Engineer: The target is acylphosphatase from Candidatus Nealsonbacteria.

Target sequence: MIFFRRKKEQKQGEEDKSSSSPFAKAREAKEKARAHIFVFGRVQGVLFRENTKKKAEKLGISGWVKNLRDGRVEAVFEGNKPSVEETVNWARKGPIWAKVDDFSVVWEDCRDEFKNFEIRYDL

Starting minibinder sequence: QSSEEEEIKKIIEDPLFAMARAIDDMQDRIRIRKQEIKGEDEEEEEELDFIYNFLKELKEKILQMIAGLR

Analyst: Every structure and outcome here is a prediction, and none comes from a binding measurement.

Engineer: The first design combines R21Q and L63I. In the binder, Arg21 on helix 1 hydrogen-bonds to target Gln44, while Leu63 on helix 2 rests against target Val46, Leu47 and Trp97. What happens?

Analyst: Predicted affinity falls sharply, so the starting design remains the reference, the best so far and the base for further replacements. Gln21 keeps the hydrogen bond and binder Arg29 gains contact with target Leu123, but Ile63 only grazes target Gly45 and Trp97. Isoleucine branches closer to the backbone and may fit this hydrophobic patch poorly, though the two replacements' effects cannot be separated.

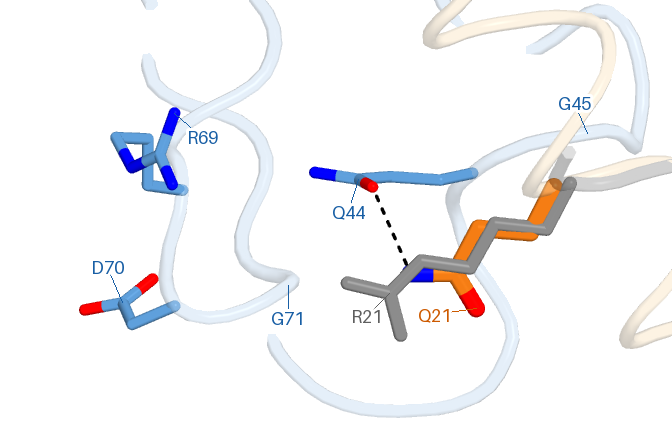
R21Q, with the old side chain gray, the new one orange, and target Gln44, Gly45, Arg69, Asp70 and Gly71 blue. In every panel, a dashed line is a polar contact in that particular model; some don't hold up in repeat predictions, and the text doesn't count them.

Engineer: What about A20S with D28P, both in helix 1? Ala20 touches target Gly45, and Asp28 forms a salt bridge with target Arg49 while touching Tyr121.

Analyst: This is a far poorer predicted binder, with no reliable placement on the target. Proline removes the charge and tends to break helices, which makes it a plausible cause, but the serine may contribute.

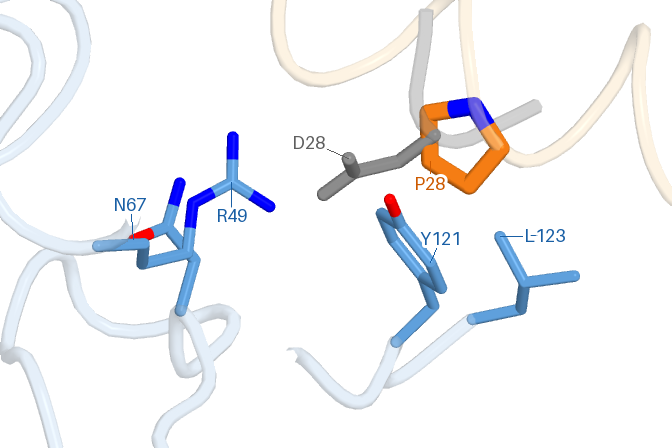
D28P beside target Arg49, Asn67, Tyr121 and Leu123.

Engineer: R29I replaces a helix 1 arginine that has no lasting target contact in the reference. Does it matter?

Analyst: Predicted affinity is essentially unchanged, and the reference stays. Isoleucine makes no lasting contact either, which probably explains the indifference.

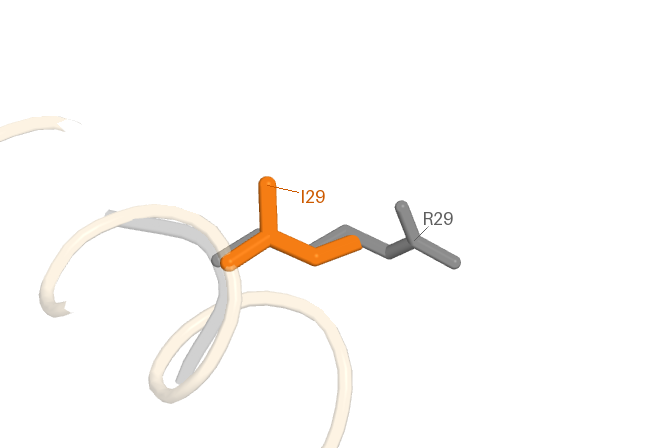
R29I, with no target residue near enough to draw.

Engineer: Next come F17L and R21Y in helix 1. Phe17 lies against target Arg42 and Val46, and Arg21 has its hydrogen bond to target Gln44.

Analyst: Together they are expected to reduce affinity greatly, and neither is kept. No dependable bound arrangement emerges. Shrinking one side chain and adding a bulky ring a turn away may spoil the fit, but there are no contacts to confirm that.

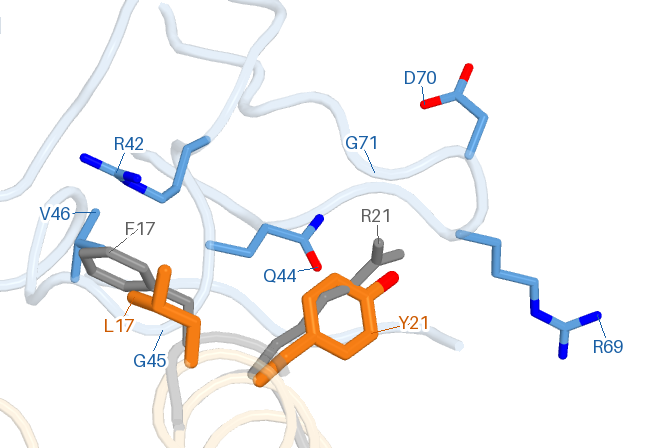
F17L and R21Y among target residues including Arg42, Gln44, Gly45 and Val46.

Engineer: And D24M with L63K? Asp24 in helix 1 touches target Gly45 and hydrogen-bonds to its backbone. It also bonds to the target's Asn67 and forms a salt bridge with Arg49, close to the like-charged Glu50. Binder Leu63 covers the hydrophobic patch.

Analyst: The pair is expected to hurt badly and is set aside. The binder's position becomes uncertain. Methionine cannot reproduce aspartate's polar network, and lysine brings charge to a nonpolar surface, so either could be responsible.

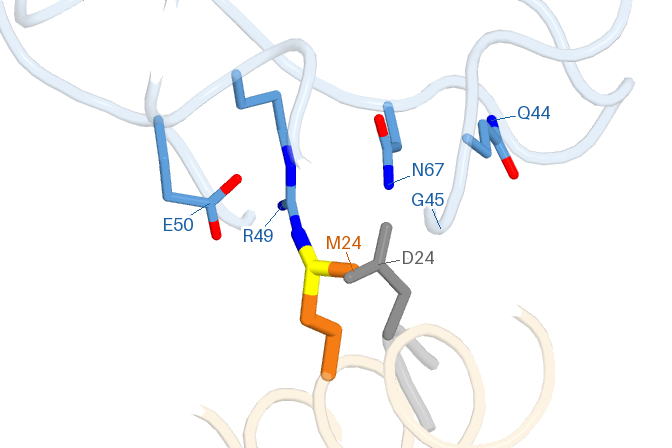
D24M with target Gln44, Gly45, Arg49, Glu50 and Asn67.

Engineer: How do P15I and A67D fare? Pro15 in helix 1 has no regular target partner, and Ala67 in helix 2 touches target Trp97.

Analyst: Predicted affinity rises, and this design becomes the reference with both replacements. Asp67 hydrogen-bonds to target Trp97, whose ring NH is a natural donor for a carboxylate. Ile15 makes no lasting contact, but removing proline might steady the helix. The gain cannot be assigned to either alone.

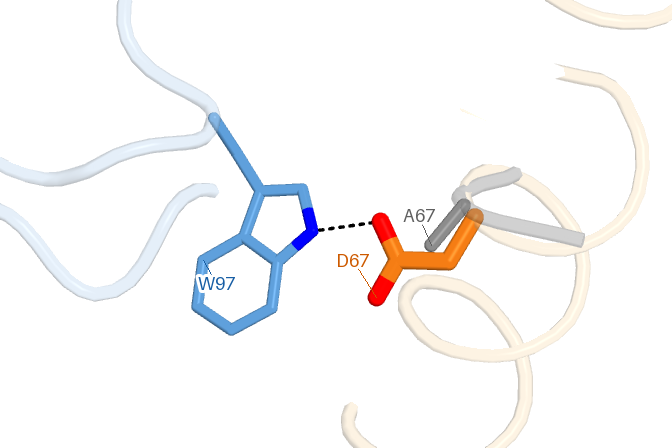
A67D next to target Trp97.

Engineer: Now A20H and D24N. Binder Ala20 sits against target Gly45, and Asp24 links to the target's Gly45, Arg49 and Asn67.

Analyst: The result is a much poorer predicted binder, so the reference holds. There is no trustworthy bound pose. Histidine may be too large for the close approach to the glycine, while asparagine gives up the charge that attracts the arginine.

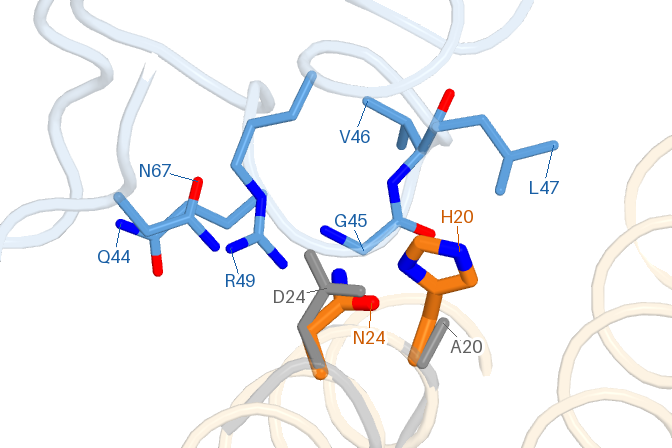
A20H and D24N, laid onto the earlier design's pose, near target residues including Gly45, Arg49 and Asn67.

Engineer: What does R31M do? In the current reference, Arg31 on helix 1 leans against target Tyr121.

Analyst: It is expected to enhance affinity, and Met31 joins the reference. Methionine meets the same tyrosine, so the contacts alone do not explain the gain. A flexible, nonpolar side chain may suit the aromatic ring while avoiding the cost of partly burying a charge.

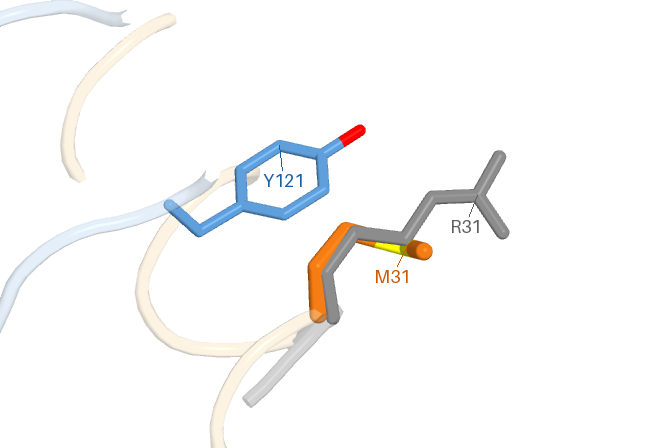
R31M alongside target Tyr121.

Engineer: Take Q27E with Q35R, both in helix 1. Gln27 has no persistent target contact, and Gln35 just brushes target Tyr121.

Analyst: Predicted affinity stays about level, and neither is carried forward. Arg35 hydrogen-bonds to the backbone of target Tyr121, while Glu27 sits near the negative charge of target Glu50. These effects could cancel, or both could simply be small.

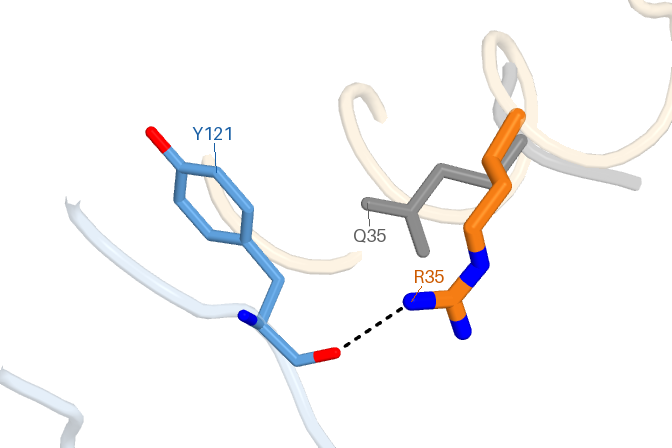
Q35R and target Tyr121.

Engineer: What about L63F? Binder Leu63 now contacts target Leu47 and Trp97.

Analyst: That is expected to hurt, so leucine stays. Phe63 reaches the target's Val46, Leu47 and Trp97, and binder Ile66 and Arg70 also settle against that tryptophan. However, binder Lys59 loses its salt bridge to target Glu50, and binder Asp67 loses its hydrogen bond to Trp97. The larger ring seems to shift helix 2, adding packing at the expense of polar pairings.

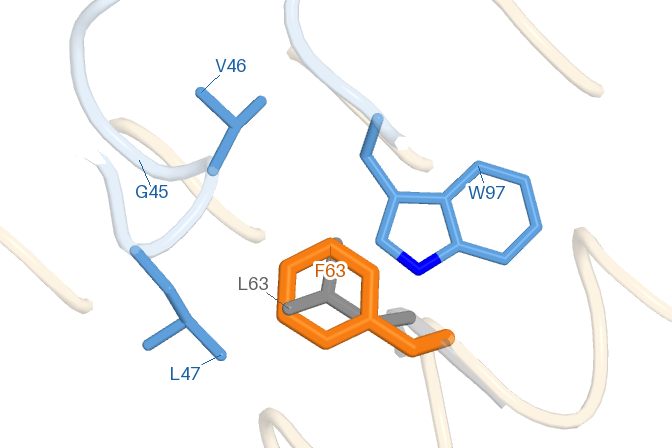
L63F with target Gly45, Val46, Leu47 and Trp97.

Engineer: The next design has I32V and I51L. Ile32 in helix 1 touches target Tyr121 and Leu123, while Ile51 in helix 2 has no consistent target partner.

Analyst: It is a comparable predicted binder, and the reference is unchanged. Val32 keeps target Leu123 but loses Tyr121, and Leu51 gains no partner. The contact between position 32 and the tyrosine therefore looks dispensable, at least in this pairing.

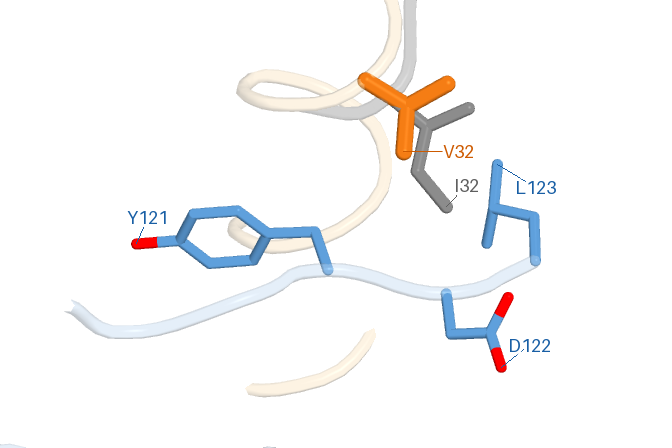
I32V near target Tyr121, Asp122 and Leu123.

Engineer: How does F17L do alone, replacing the ring that meets target Arg42 and Val46?

Analyst: Predicted affinity falls, and Phe17 is retained. Leucine still touches the arginine but no longer reaches the valine. The broad aromatic ring probably spans the two in a way the smaller side chain cannot.

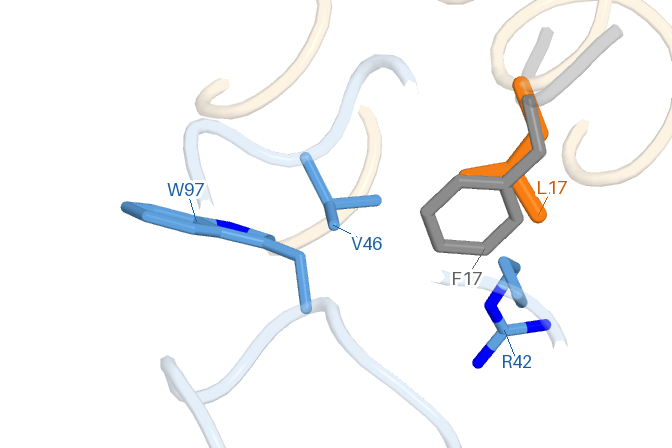
F17L with target Arg42, Val46 and Trp97.

Engineer: And Q35R by itself, where glutamine only skims target Tyr121?

Analyst: No real change in affinity is expected, so it is not adopted. Arg35 again bonds to the tyrosine's backbone. Such a bond may only just repay the cost of displacing water and restraining a long side chain.

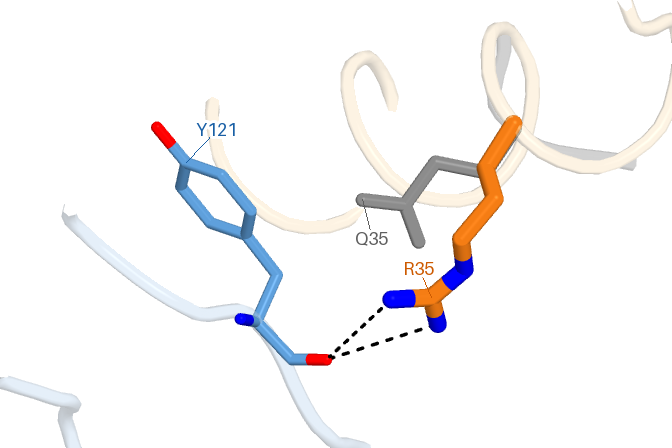
The single replacement Q35R beside target Tyr121.

Engineer: D24Q changes the aspartate that engages target Gly45, Arg49 and Asn67. What follows?

Analyst: Predicted affinity falls steeply, and the reference stands. Gln24 still touches target Gly45, but the salt bridge and both hydrogen bonds vanish, and binder Ala20 loses its contact with that glycine. Being neutral and longer, glutamine probably fails on both charge and geometry.

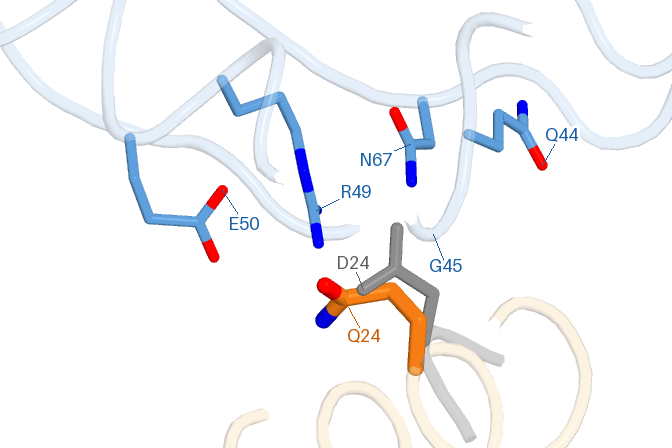
D24Q among target Gln44, Gly45, Arg49, Glu50 and Asn67.

Engineer: What about D24N alone, starting from that same network?

Analyst: It is a poorer predicted binder and is not kept, though the loss is smaller than with glutamine. Asn24 touches target Gly45 and hydrogen-bonds to target Arg49. The salt bridge and the original hydrogen bonds are gone, as is binder Ala20's contact with the glycine. Matching aspartate's size appears to preserve part of its role, with the charge needed for the rest.

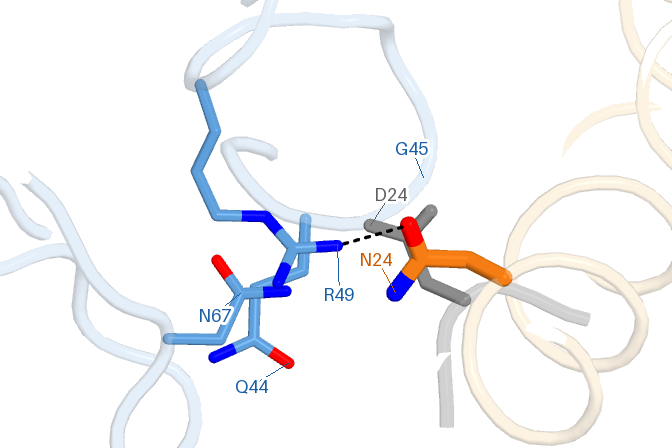
D24N with target Gln44, Gly45, Arg49 and Asn67.

Engineer: Consider D25Q with Q35R. Asp25 in helix 1 lacks a stable target contact, and Gln35 has its glancing one with target Tyr121.

Analyst: The pair is expected neither to help nor to hurt, leaving the reference in place. Gln25 finds no partner, and here Arg35 merely brushes the tyrosine. Its backbone hydrogen bond comes and goes between designs, which suggests it contributes little.

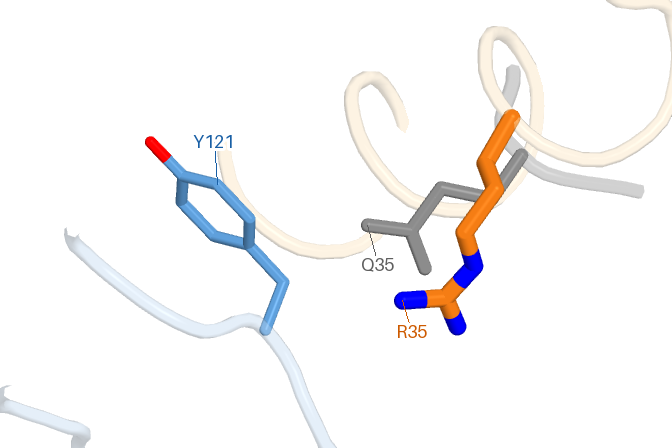
Q35R shown with target Tyr121.

Engineer: R70P alters the loop residue at the binder's C-terminus, where Arg70 lies near the like-charged target Arg42. What is the effect?

Analyst: Predicted affinity hardly moves, so Arg70 remains. Proline removes the pairing of like charges and makes no lasting contact. Any repulsion is presumably mild, since a chain end can often move aside.

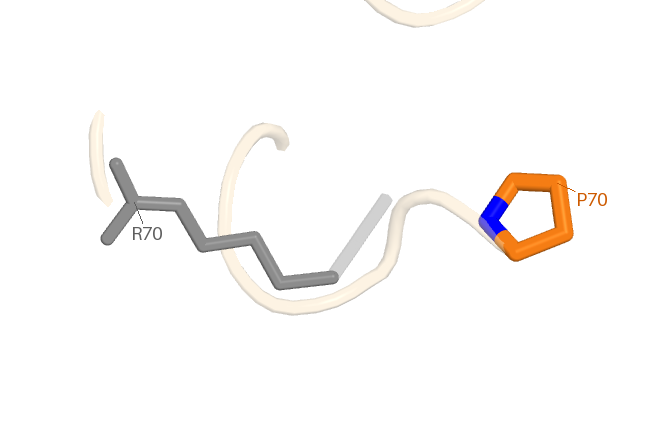
R70P, with the old binder laid onto the new pose and no target residue close enough to draw.

Engineer: And L63A, at the leucine resting against target Leu47 and Trp97?

Analyst: It is expected to reduce affinity substantially and is dropped. Ala63 touches only target Trp97, and binder Asp67 loses its hydrogen bond to that residue. Alanine seems too short to fill the patch. Since phenylalanine also costs that bond, leucine may set the spacing between helix 2 and the target.

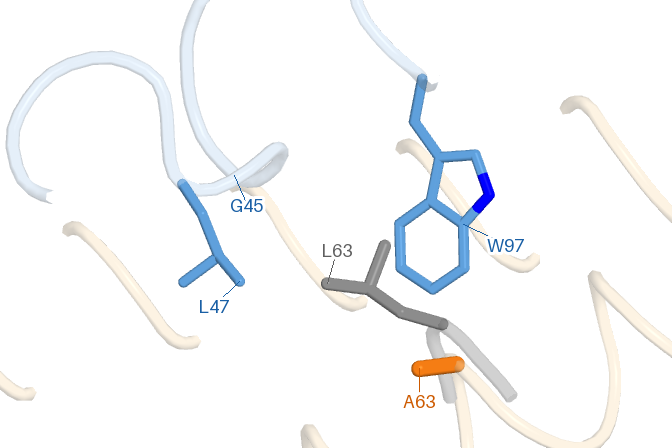
L63A with target Gly45, Leu47 and Trp97.

Engineer: Which design comes out best overall?

Analyst: The one carrying P15I, R31M and A67D, a far better predicted binder than the start, with a confidently modelled interface.

Its sequence: QSSEEEEIKKIIEDILFAMARAIDDMQDRIMIRKQEIKGEDEEEEEELDFIYNFLKELKEKILQMIDGLR

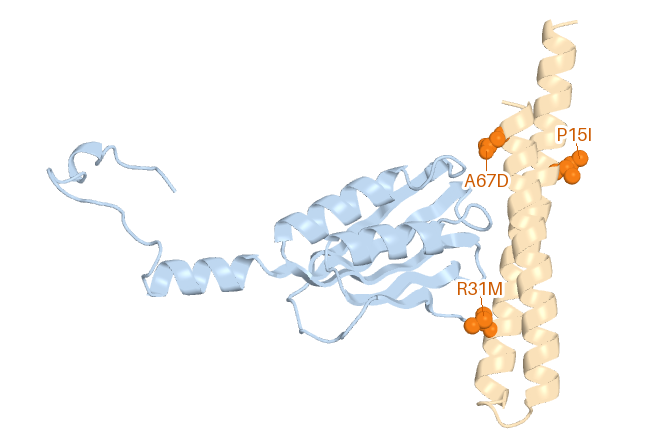
The whole final complex, with the target pale blue, the binder pale orange, and side chains that differ from the start as orange spheres.

Engineer: So what does this target want from a binder?

Analyst: The predictions favor a short, negative side chain flanked by well-fitted hydrophobic ones. Single replacements point most clearly to binder Asp24 for the target's Gly45, Arg49 and Asn67, binder Leu63 for its Leu47 and Trp97, and binder Phe17 for its Arg42 and Val46. They also favor methionine over arginine at position 31, against target Tyr121.

Paired replacements give less certain support to a small Ala20 facing target Gly45, Asp28 facing target Arg49, and Asp67 bonding to target Trp97, whose benefit is inseparable from that of Ile15. Binder Lys59 forms a salt bridge with target Glu50, but is never itself replaced.

The predictions argue against neutralizing or lengthening the binder's Asp24, shrinking Phe17, or making Leu63 either larger or smaller, and more tentatively against proline in the middle of helix 1. The replacements tried at binder positions 25, 27, 29, 32, 35, 51 and 70 make little difference. An extra contact does not reliably raise predicted affinity, especially when it displaces an existing salt bridge or hydrogen bond.